The surface to be covered on this target, a ribonuclease J C-terminal domain-containing protein from a marine sediment metagenome, is a largely hydrophobic sheet with an exposed edge strand, flanked by arginine-bearing helices. The binder is an 81-residue minibinder with a short strand and two helices. All structures and binding outcomes here are computed, and none has been measured experimentally.

Target sequence: MYVDGLSVGDIGGVVLRNRRMLSKDGMVVAIVAVNRQTGKLVGRPDIVTRGFVDTREFKDMIEESRDLLARTLDHSGVRAAEWSFINNRVRDVLDKFYYEQTKLRPMILPFMVKV

Starting binder: LEIYIEPPDDDPELYIFVKKILPQVKKAVSDVQEELAKKGKGSKKENYKLIIKPIVPVVETVLDEFFEKAKKEEFEELLAN

Computed backbone of the complex, before any changes:
Amino acid sequence: MYVDGLSVGDIGGVVLRNRRMLSKDGMVVAIVAVNRQTGKLVGRPDIVTRGFVDTREFKDMIEESRDLLARTLDHSGVRAAEWSFINNRVRDVLDKFYYEQTKLRPMILPFMVKV
Amino acid sequence: LEIYIEPPDDDPELYIFVKKILPQVKKAVSDVQEELAKKGKGSKKENYKLIIKPIVPVVETVLDEFFEKAKKEEFEELLAN
């Protein structure tokens, strides 16, 4: 069973200028998998970034953010399985953390999988 | 399996990005599920971790393509001006 939060309107034409706005401070996709029965994390959250920071130079920061997410979401219990909670919590936690560490505000895009 | 992702409402480029990534993730996960079913093996807990493994590389591939296009476009604009 798939639940799709995407609704696609008519974008029309070639609208490539918006990619510059998207890449200002880059993008961070946070991948969070939860067990639908227990609300527990499956594995550690994964972080994929592009156009943000050089991940080779900032490896420790990225790993720290993965740990921060894991601790925050694991302590949330059954509520961690709710999309609205995951969406808001991940955005809030990572936005604050990355701003404190880099003074950048990348686009945070949570990606939740219920298994 | 349920997948949740929501782009900002006012960003059509993110809508396009999400539209491209979602079917590729579903395909990759489905392929792993079929492989596990053929073997008829493994605990459910370990299967969950195997099922989600392909998501990261799919996301990386789509992001790389998305940002490589943006870089090309920016470079071509500089040359035109």

The binder's strand pairs with the target's edge at M112 and K114, while its helices lie across the sheet and reach target R19 and L22. Each candidate makes substitutions in the binder and is compared with the working design, the best so far.

Once the E2V/F66M/E77R variant is adopted, the binder is predicted to bind about as before. On the strand, V2 gives up packing against target K114 but keeps the backbone hydrogen bond, which needs no particular side chain. In the second helix, M66 touches target M21 instead of L22, and position 77 has no lasting contact either way. The starting binder remains the working design.

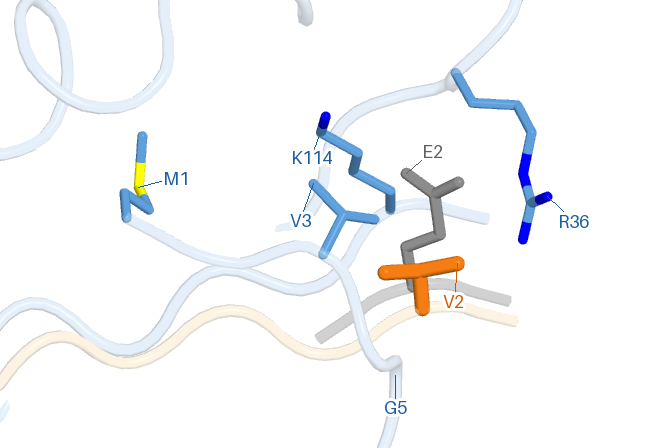
E2V near target R36 and K114, with the old side chain in gray, the new one in orange and target residues in blue. Throughout, dashed lines are the polar contacts of just the one model drawn; the discussion ignores those that don't recur across predictions.

The predicted outcome of L1A/K19E/F66M is an essentially unchanged complex. At the binder's N-terminus, alanine only grazes target V113, where leucine packs against it. E19 in the first helix reaches target L6, while M66 loses the contact with target L22. The changes may be minor or may cancel, and none is kept.

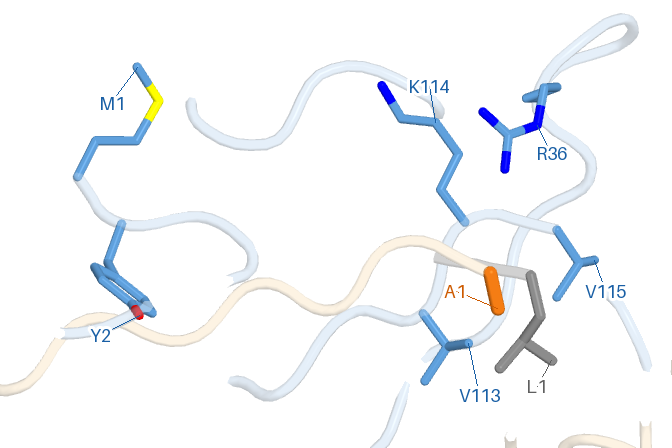
L1A beside target R36, V113, K114 and V115.

Modeling suggests that, with P54S/E74L, the binder gains affinity. Near the end of the second helix, E74 merely brushes target R20, whereas L74 rests against target R19. An arginine's long hydrocarbon stem can make a good partner for leucine. Position 54 makes no steady contact before or after, although removing a proline may relax the helix. Either substitution could be responsible, and both enter the working design.

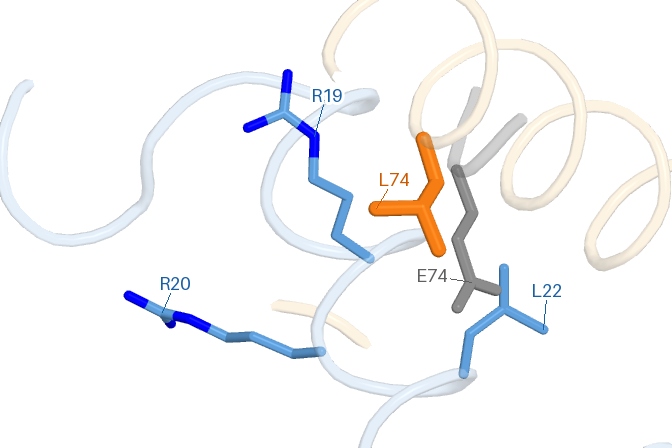
E74L with target R19, R20 and L22.

If E13D/E73L is introduced, binding is expected to improve. In the working design, E13 of the first helix lies against target R17; the shorter aspartate forms a salt bridge with target R19. L73 trades a hydrogen bond to target N18 for packing on that same arginine, and binder loop residues D9 and D11 now hydrogen-bond to N18. Meeting both the charge and the stem of R19 plausibly helps, and the pair is carried forward.

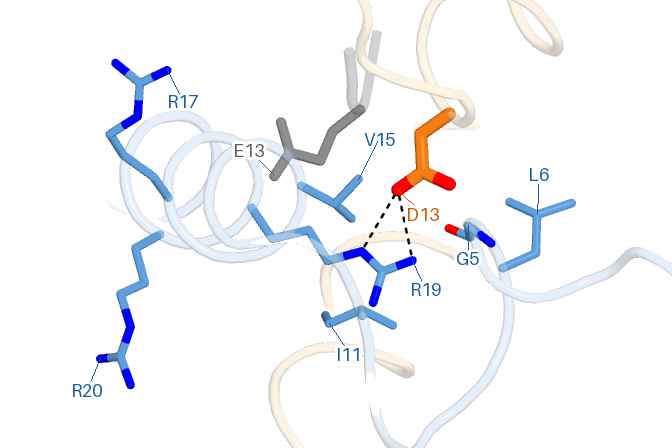
E13D among target L6, V15, R17 and R19.

With the E2N/Y48F variant, the binder is predicted to bind more loosely. Binder E2 now has a salt bridge with target R36, which asparagine reduces to a hydrogen bond while preserving the strand pairing. In the second helix, F48 packs on target V115 as tyrosine does, but lacks the hydroxyl. The cost cannot be assigned to either substitution, and both are dropped.

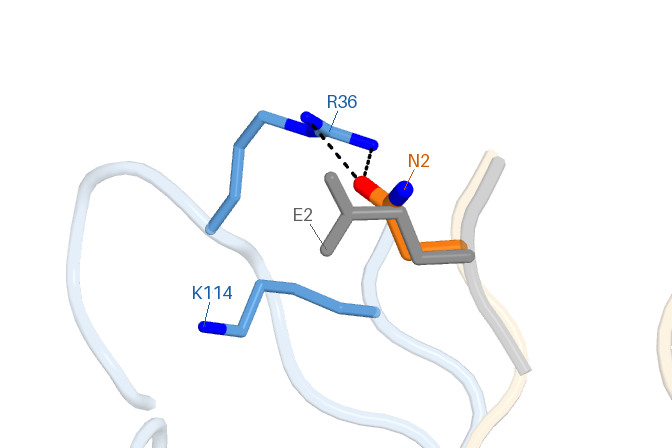
E2N beside target R36 and K114.

The computed outcome of K71R is a less stable complex. Neither lysine nor arginine makes steady target contact from this position in the second helix. Farther away, binder D9 loses its hydrogen bond to target N18, and binder D11 and P12 leave target V15. The contacts do not explain why so conservative a change has this effect. K71 stays.

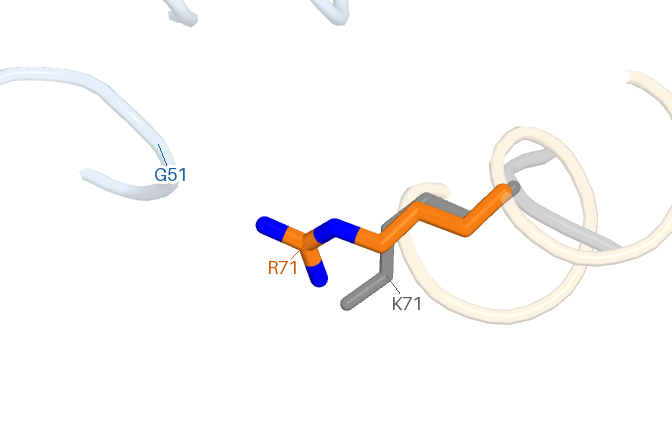
K71R near target G51.

Modeling suggests that Y4A/E60V costs the binder a great deal of affinity. On the strand, Y4 packs against target W83, M112 and K114; alanine retains only the backbone hydrogen bond to M112. V60 in the second helix still touches target V48, as glutamate does. The binder shifts, and its L1 and I3 lose their hold on the edge strand. The missing aromatic ring is the likelier cause, though it is not tested alone. The candidate is discarded.

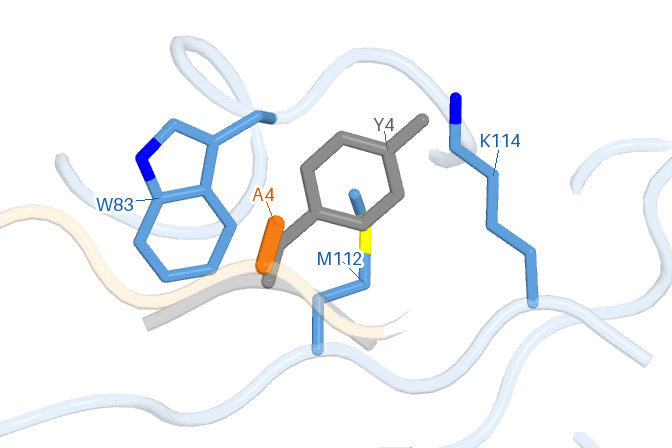
Y4A with target W83, M112 and K114.

If F67M is introduced, predicted binding improves. In the second helix, phenylalanine sits against target L22, G26, R50 and G51. Methionine keeps all but G51, and binder E60 gains packing on target R50. A flexible hydrophobic chain may fit this spot better than a rigid ring. M67 joins the working design.

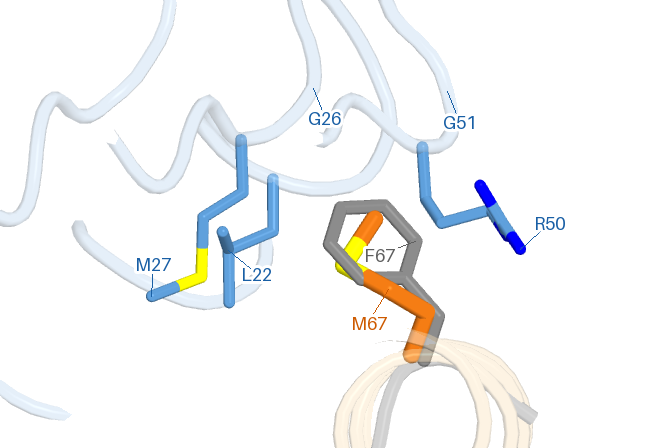
F67M among target L22, G26, R50 and G51.

Once L14R is adopted, the binder is predicted to bind far more loosely. L14 in the first helix packs on target M107. Arginine keeps that contact and reaches target M21, but brings a positive charge close to target R91. The binder moves, and its D9 and D11 lose their hydrogen bonds to target N18. Charge repulsion at a hydrophobic contact is a reasonable explanation, and leucine is retained.

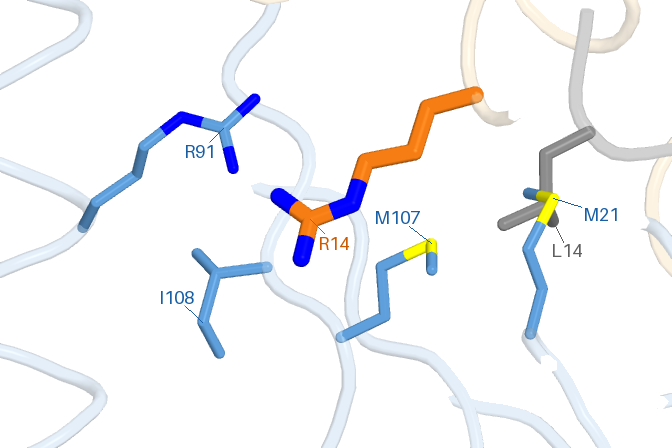
L14R with target M21, R91 and M107, the old binder overlaid on the new pose.

The modeled outcome of E2Q/E60R is a complex about as stable as before. Q2 keeps the strand pairing but loses the salt bridge to target R36, suggesting that this bridge is dispensable. R60 still packs on target V48, though its charge lies near target R50. A new salt bridge from binder D9 to target R17 may compensate. The working design is unchanged.

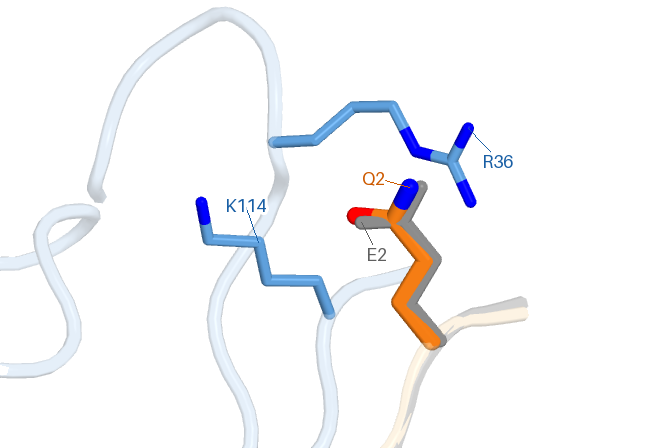
E2Q beside target R36 and K114.

Modeling suggests that, with D11T/Y48Q/A70V, the binder gains affinity. In the second helix, A70 scarcely reaches target R19 and L22, while the larger valine packs on both. Q48 maintains contact with target V115, so a ring seems unnecessary there. In the loop, T11 gives up packing on target V15 and a hydrogen bond to target N18, but binder D10 now bonds to N18 through backbone. Filling the space at position 70 is an attractive explanation, although it is not isolated. All three substitutions are carried forward.

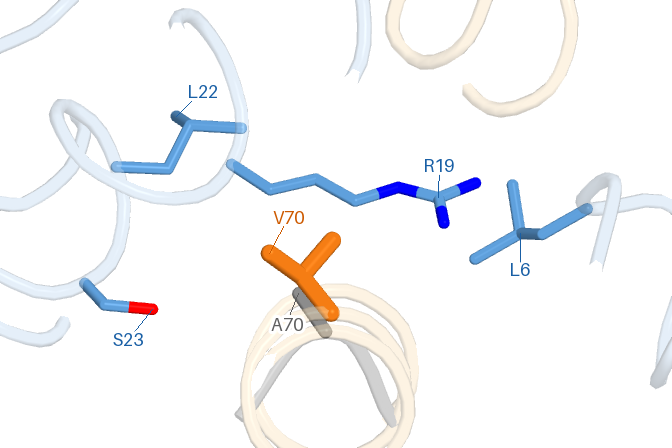
A70V with target L6, R19, L22 and S23.

If Y15M/V25S is introduced, binding is expected to stay about the same. Both positions lie in the first helix. Residue 15 has no lasting target contact in either form, and S25 still touches target F111 as valine does, so this contact appears to tolerate a small polar residue. Neither substitution is kept.

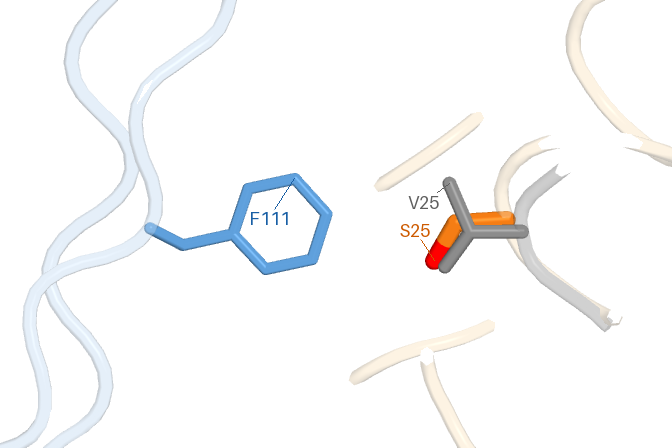
V25S against target F111.

With L1V, the binder is predicted to bind much as before. The terminal side chain moves its contact from target V113 to V115, exchanging one hydrophobic neighbor for another. The working design keeps leucine.

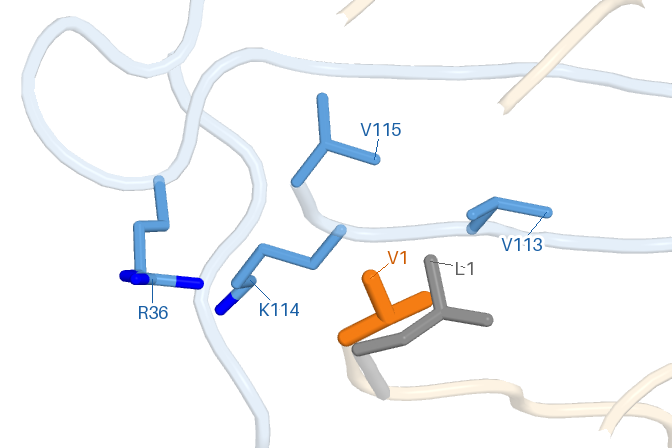
L1V near target V113 and V115.

The predicted outcome of P7M/V56Y/E77K is a strongly destabilized complex. In the loop, P7 packs on target L109, whereas methionine makes no steady contact, and neighboring binder P8 loses target M107. In the second helix, Y56 adds target V48 to valine's contact with target D46, and K77 touches target L16 instead of I11. A loosened loop or crowding by tyrosine could be to blame, but the effects cannot be separated. The candidate is set aside.

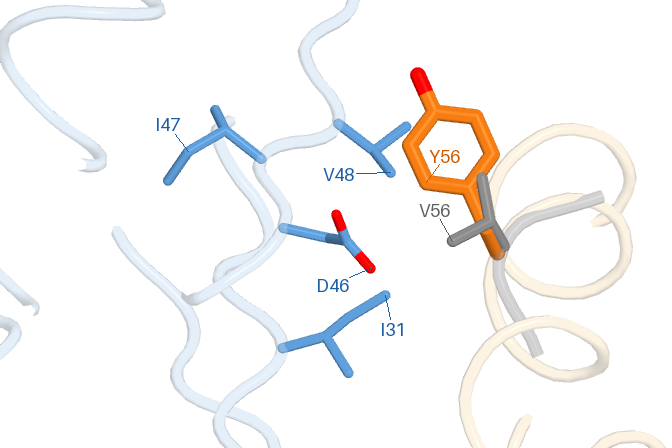
V56Y over target I31, D46 and V48.

Modeling suggests that, with P12Y/F66Q, the binder loses much of its affinity. At the start of the first helix, P12 packs on target V15; tyrosine lies against target I11 and V14 instead, and binder D13 and I16 lose contacts with the target's N-terminal loop. Q66 abandons phenylalanine's packing on target L22 and M27. Because an earlier candidate with M66 loses its contact there at no net predicted cost, glutamine's polarity or the proline's removal may matter more. Neither change is kept.

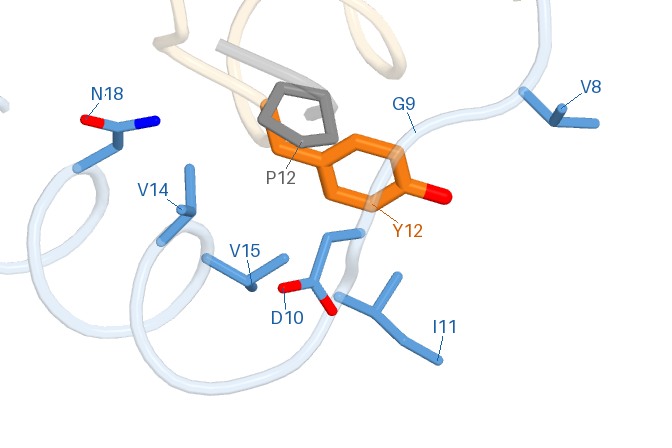
P12Y among target I11, V14, V15 and N18.

If L1D is introduced, predicted binding stays about the same. Aspartate loses the packing on target V113 and finds no steady partner. Together with the alanine and valine results, this suggests that the terminal side chain contributes little. L1 remains.

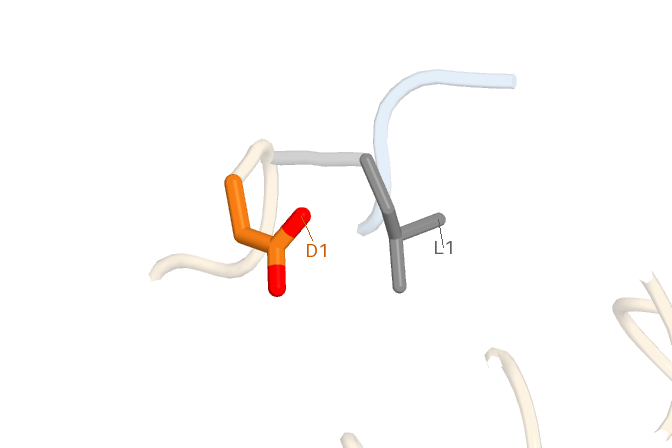
L1D, with the old binder overlaid on the new pose and no target residue near enough to draw.

The best design overall carries D11T/E13D/Y48Q/P54S/F67M/A70V/E73L/E74L. It is predicted to bind far better than the starting binder, and its interface is modeled with confidence.

Final binder: LEIYIEPPDDTPDLYIFVKKILPQVKKAVSDVQEELAKKGKGSKKENQKLIIKSIVPVVETVLDEFMEKVKKLLFEELLAN

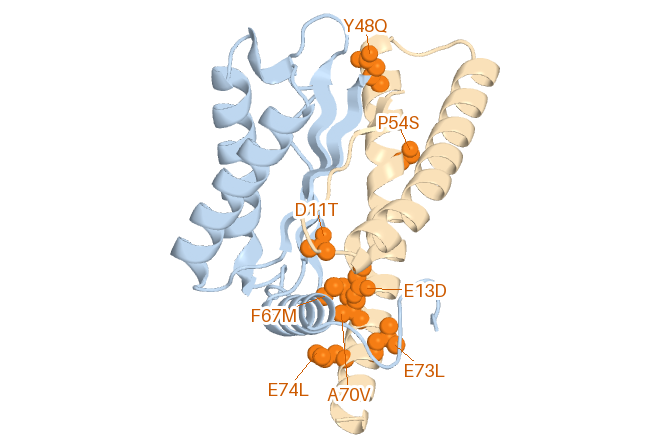
The final complex, with the target in pale blue, the binder in pale orange and side chains that differ from the start as orange spheres.

The predictions favor a binder that pairs its backbone with target M112 and K114 and sets an aromatic residue, Y4, against target W83. Hydrophobic side chains cover the sheet throughout: binder I3, I5, F17 and I21 around target L109 and F111, and binder I52, I55, V59 and L63 across target A33, I31, V29 and M27. Binder D64 adds a salt bridge to target R50.

The predicted gains cluster around target R19 and L22. Here the favored designs place methionine at binder position 67, aliphatic residues at 70, 73 and 74, and aspartate at 13 to meet the charge of R19. Apart from M67, these are supported only in combination. Binder positions 1, 15 and 25 appear tolerant.

The predictions argue against arginine at binder position 14, where leucine suits target M107, and, for unclear reasons, at 71. On evidence from combined substitutions, they also discourage trimming Y4, replacing P7 or P12, placing a bulky ring at 56, or making position 66 polar.